The starting design was a 77-residue minibinder that sat against a DUF2511 domain-containing protein from Mycobacteroides abscessus, mainly through its third and fourth helices. All structures and outcomes described here were predicted by computation, not measured, and real binding may differ.

Target sequence: MKTKIIPALMAVGFSFAPMPLMSIAQADPHELHVTGIAWTDGPWPLTVPEGVLRCRNMAVTFTTPDGTTYAVNGTARTKYPGLEPIWKPHPEVSGARMDIGPLLNKGLTLCGNS

Starting design: QKFSKKEIKEIAEKLMEKFDPDEDEVDYDELLKALEELGFDPSSFKEELKKYIDKFGYTMPVQAAINFIYKNYAEDQ

Binder helix 4 lay along the target loop running from W87 to D99, engaging it through Q63, N67, Y70 and K71. On helix 3, K55 and F56 rested against target L104. Binder K5, D22 and E25 formed salt bridges with target E92, R97 and R77, respectively. Each mutant was made from the best design so far, the incumbent, and compared with it.

M16->Y replaced a helix 1 methionine that rested on target G95. The edit was predicted to be neutral and was not kept. The tyrosine could not be placed reliably, so its contacts offered no explanation.

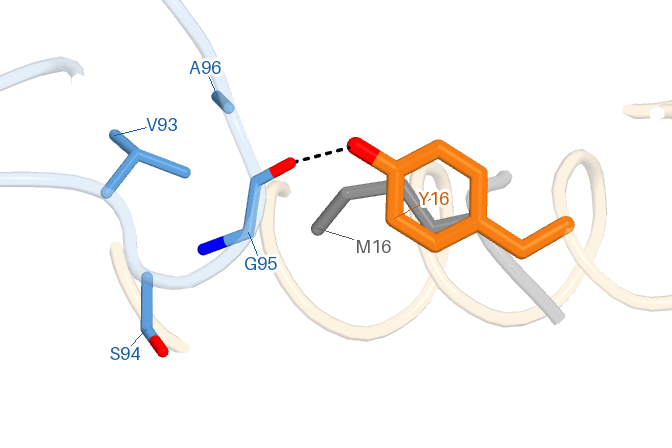
M16->Y beside target V93 to A96, with the old side chain gray, the new one orange and target residues blue. Dashes in these pictures mark polar contacts in a single prediction; only those that persist from model to model count as bonds in the text.

A64->Q lengthened a helix 4 residue that only grazed target W87. This mutant was a better predicted binder and became the incumbent. The glutamine packed against target W87, D99 and I100, hydrogen bonding to D99 and the I100 backbone, while binder Y52 gained a hydrogen bond to D99. It probably filled unused space where its amide could find partners.

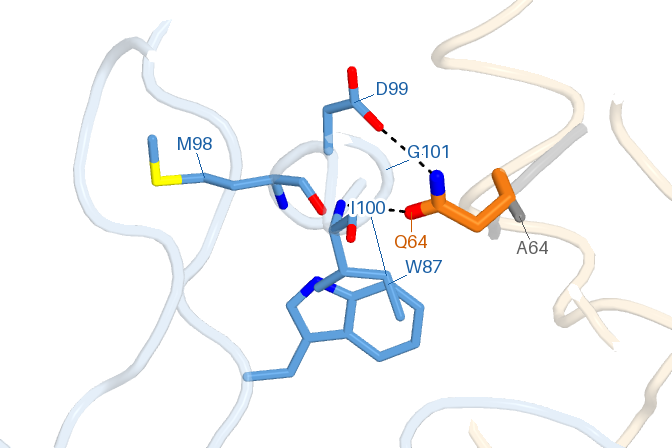
A64->Q with target W87 and M98 to G101.

N67->E + Y70->F changed two helix 4 residues: N67 hydrogen bonded to the target backbone at R97 and D99, and Y70 lay against target H90, E92 and V93, hydrogen bonding to E92. The pair was predicted to be strongly deleterious. No dependable pose emerged. Repulsion from D99 or loss of the tyrosine hydroxyl could have contributed.

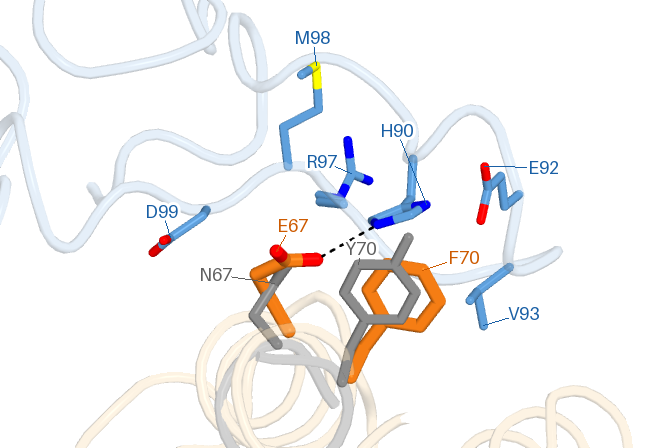
N67->E + Y70->F with target H90, E92, V93 and R97 to D99.

F56->T replaced the helix 3 residue whose ring contacted target I100 and L104 and whose backbone bonded to that of target G74. The result was a far poorer predicted binder, with no trustworthy placement. Threonine probably could not cover this hydrophobic patch as the phenyl ring had.

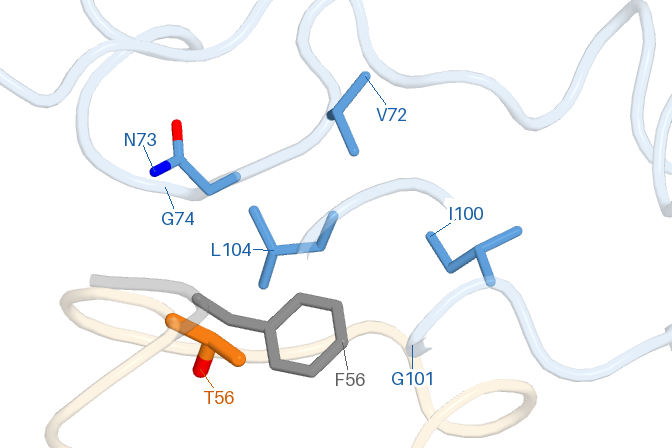
F56->T laid onto the earlier design's pose, with target N73, G74, I100 and L104.

Q64->N removed one methylene from the glutamine contacting target W87, D99 and I100. It was predicted to be strongly deleterious. The pose was uncertain, but asparagine may have brought an amide into the site without the reach to satisfy its hydrogen bonds.

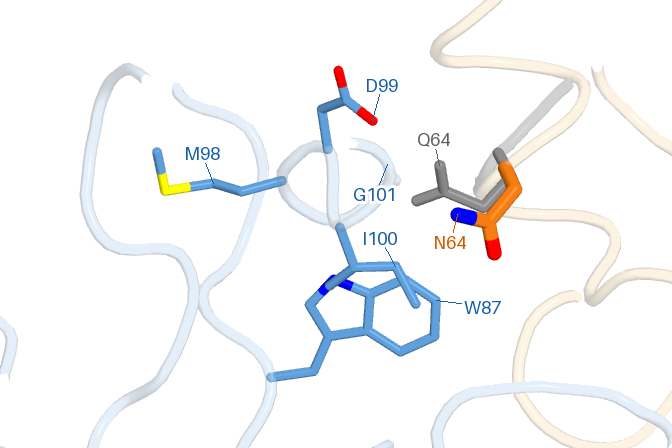
Q64->N with target W87 and M98 to G101.

K55->Q removed the charge from a helix 3 lysine that hydrogen bonded to target N105. The predicted effect was neutral, and the incumbent stayed. Glutamine only brushed target L104, N105 and L108, suggesting that the hydrogen bond had contributed little.

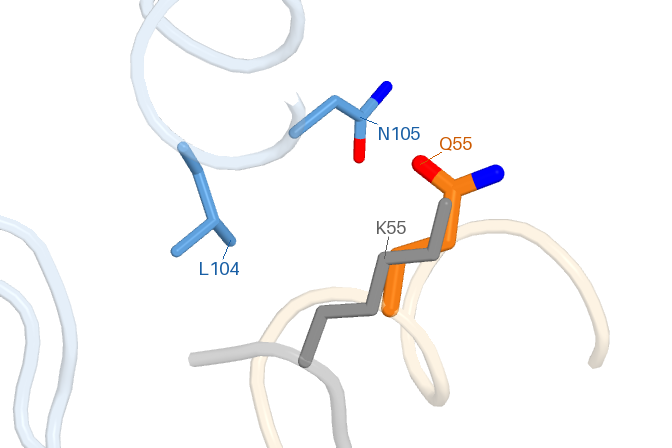
K55->Q beside target L104 and N105.

I66->L moved the branch point of a helix 4 side chain in light contact with target V93 and A96. This gave a poorer predicted binder. Leucine kept only a faint contact with A96, and binder K55 lost its bond to target N105. These small changes did not clearly explain the result.

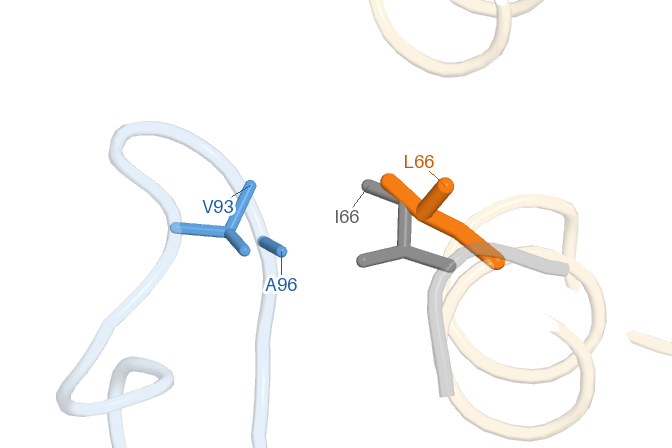
I66->L beside target V93 and A96.

D22->Y replaced a loop aspartate that formed a salt bridge with target R97. The edit was predicted to be deleterious. The tyrosine's position was unresolved, though a bulky, neutral ring may have suited the arginine less well than a small acid.

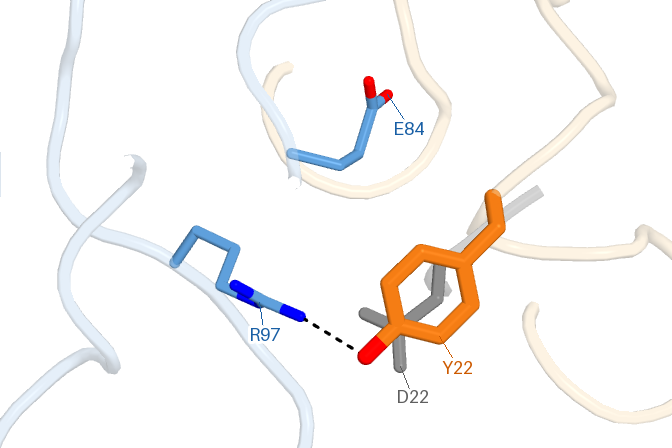
D22->Y with target E84 and R97.

Q63->M + K71->M put two methionines on helix 4. Q63 had packed against target W87, A96 and R97 and bonded to the R97 backbone, while K71 had paired with target D99. The mutant was a poorer predicted binder and lacked a reliable pose. Methionine could reproduce neither polar interaction, so either edit might have been responsible.

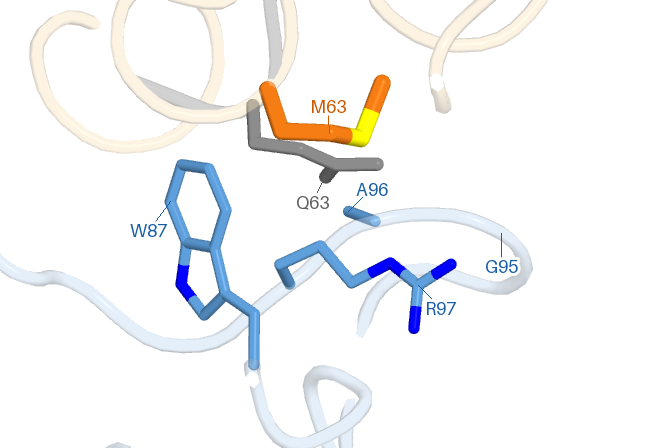
Q63->M with target W87 and G95 to R97.

Y52->H + F56->L altered two helix 3 aromatics, one hydrogen bonded to target D99 and the other lying against target I100 and L104. Together they were predicted to be strongly deleterious. Neither new side chain could be located with confidence, but both were smaller and may have fallen short of the old contacts.

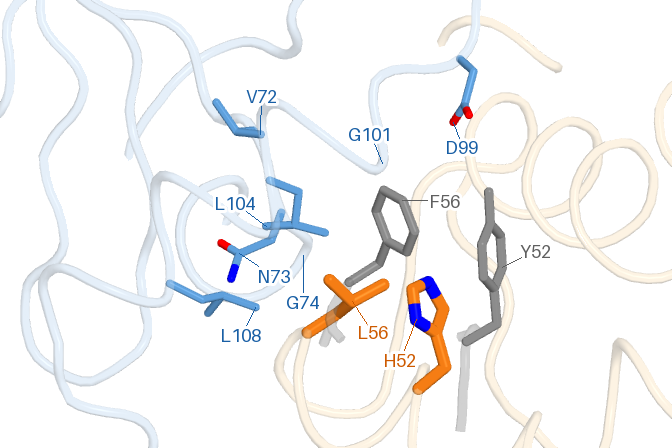
Y52->H + F56->L with target G74, D99, L104 and L108.

Q64->K introduced a positive charge where glutamine bonded to target D99 and the I100 backbone. A far poorer predicted binder resulted, with no settled pose. Despite the nearby acid, lysine was probably ill suited to the space beside target W87, and unlike an amide it could not accept a hydrogen bond.

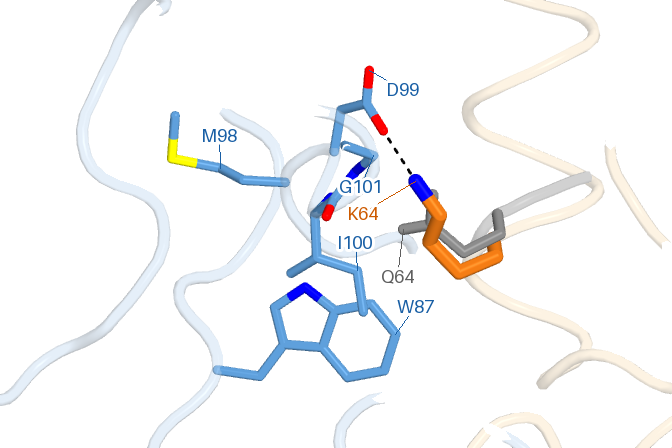
Q64->K with target W87 and M98 to G101.

D22->A + F56->H changed both the acid paired with target R97 and the ring on target I100 and L104. The combination was predicted to be strongly deleterious, and its contacts could not be established. A polar ring on a hydrophobic patch was a plausible cause, though its effect could not be separated from removal of the acid.

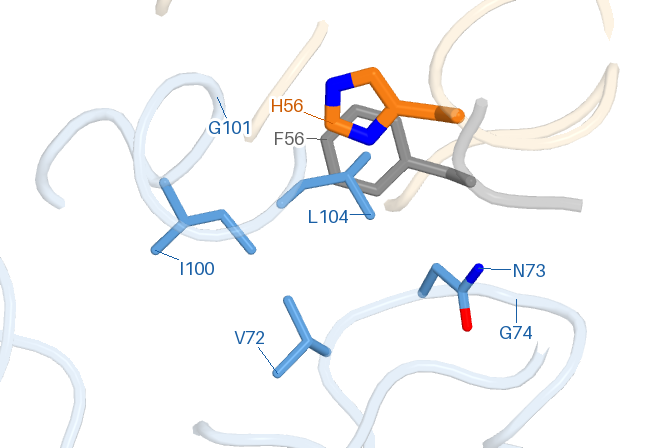
F56->H with target N73, G74, I100 and L104.

Q63->H replaced the glutamine that lay against target W87, A96 and R97 and bonded to the R97 backbone. This was a far better predicted binder and became the incumbent, with A64->Q retained. Histidine kept the same contacts. Elsewhere, binder D22 and K71 gained packing against target E84 and D99, respectively, and binder N67 traded its bond to the D99 backbone for one to target H90. The flat, rigid ring may have fitted better beside W87, although the contacts did not explain the size of the gain.

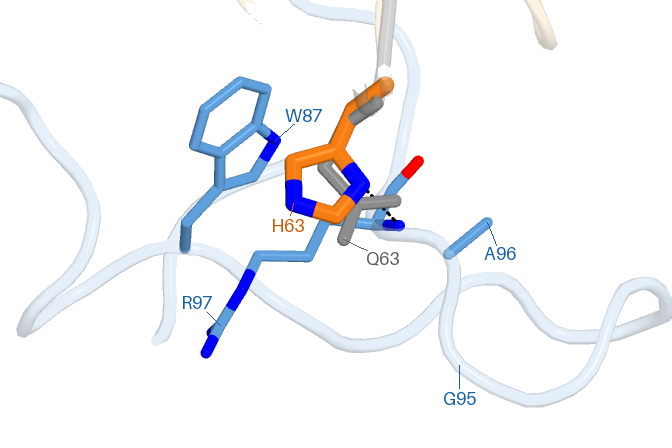
Q63->H with target W87 and G95 to R97.

D22->L + F56->V placed aliphatic side chains where aspartate met target E84 and R97 and phenylalanine met target I100 and L104. The mutant was a far poorer predicted binder. Leucine touched R97 without a salt bridge, and valine kept L104 and the backbone bond to target G74 but lost I100. Binder Y52 also lost its bond to target D99. Reduced hydrophobic coverage would agree with F56->T, but both edits may have mattered.

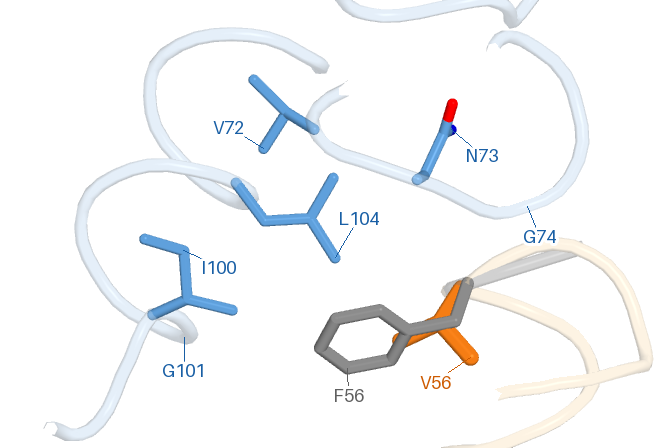
F56->V with target N73, G74, I100 and L104.

K9->N + M16->L edited helix 1, where K9 skimmed target E92 and M16 rested on target G95. The pair was predicted to be neutral and was not carried forward. Asparagine made only glancing contacts, and leucine preserved the packing on G95. Binder D22 lost its salt bridge to target R97, suggesting that this bridge was not essential.

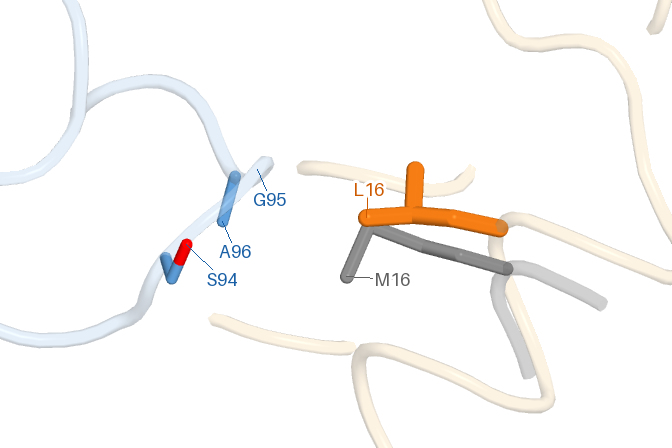
M16->L beside target S94, G95 and A96.

D22->Y was repeated in the H63 incumbent, where the aspartate touched target E84 and paired with R97. It was again predicted to be deleterious. Tyrosine kept the E84 contact and hydrogen bonded to R97. Since the salt bridge had seemed dispensable, the cost may have come from added bulk or an altered binder loop as well as lost charge.

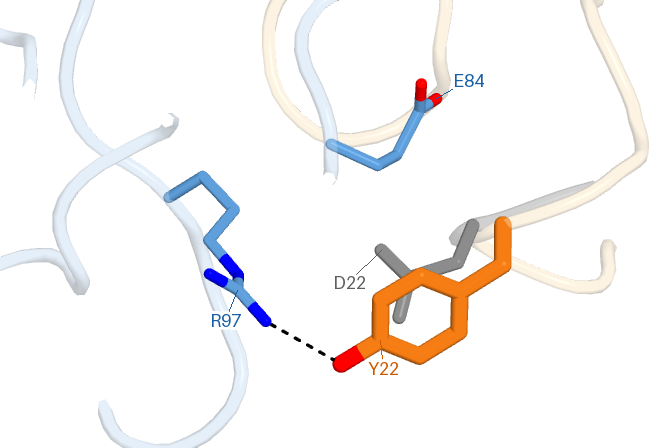
D22->Y beside target E84 and R97.

D24->E + T59->I changed two loop residues, neither in steady contact with the target. The pair was predicted to be beneficial, and both edits entered the incumbent. E24 still had no stable partner, while I59 packed against target G74. Binder I8, M16 and P21 gained contacts along target V93 to G95, whereas P61 left target W87, and H63 and Q64 lost their bonds to the target R97 backbone and D99, respectively. The added packing may have helped, but neither edit was tested alone.

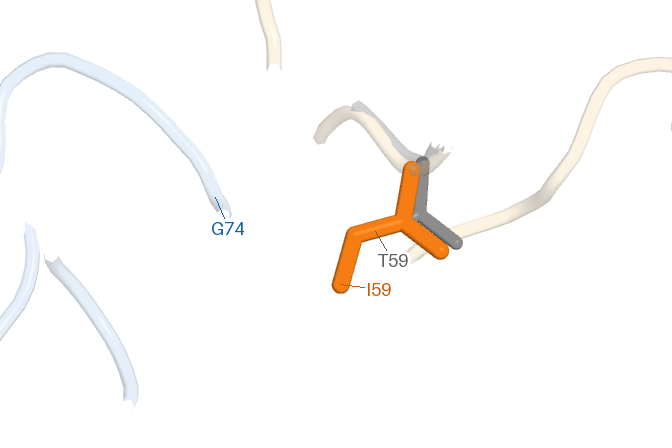
T59->I beside target G74.

D27->S replaced another loop aspartate with no persistent target contact. It produced a far poorer predicted binder. Serine did not engage the target either, but the new contacts of binder I8, M16 and P21 disappeared and the earlier ones of P61, H63 and Q64 returned. D27 may have supported the binder's own loop shape, since direct contacts did not explain the loss.

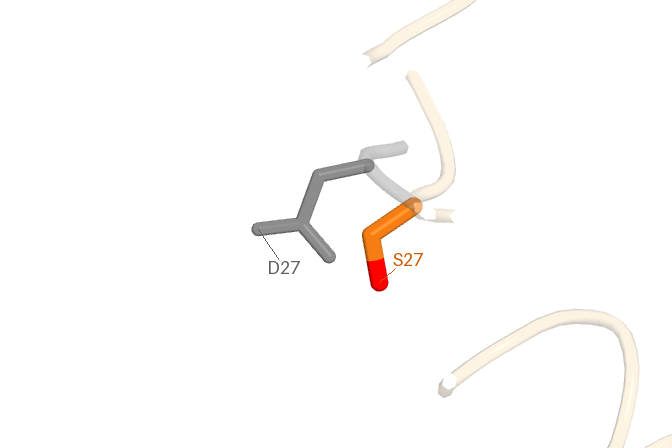
D27->S, with no target residue close enough to be drawn.

The best design combined D24->E + T59->I + Q63->H + A64->Q. It was a far better predicted binder than the start, with a confidently modelled interface.

Final design: QKFSKKEIKEIAEKLMEKFDPDEEEVDYDELLKALEELGFDPSSFKEELKKYIDKFGYIMPVHQAINFIYKNYAEDQ

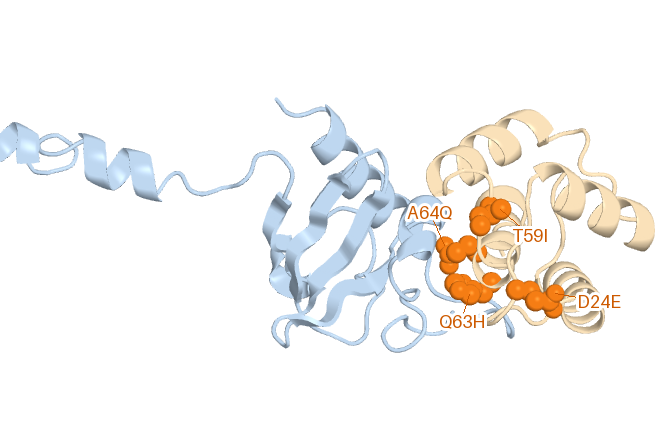
The whole final complex, with the target pale blue, the binder pale orange and side chains that differ from the start as orange spheres.

For this target, the predictions favored a helix laid along the W87 to D99 loop, with side chains that combined packing and hydrogen bonding. The clearest preferences were histidine at binder position 63, against target E84, W87, A96 and R97, and glutamine at 64, whose amide reached the target backbone at R97, M98 and I100. Asparagine and lysine were poor substitutes at 64. The hydrophobic patch at target I100 and L104 favored phenylalanine at binder position 56: every mutant that replaced it was a far poorer predicted binder, though only threonine was tested alone.

Paired edits gave less direct support for binder Y52, N67 and K71 as polar partners of target D99, Y70 against target H90 and V93, and I59 against target G74. Binder positions 9, 16 and 55 tolerated the edits tried. The predictions also favored keeping the small acid at binder position 22, and argued against treating binder I66 or D27 as free to change merely because they made little or no contact with the target.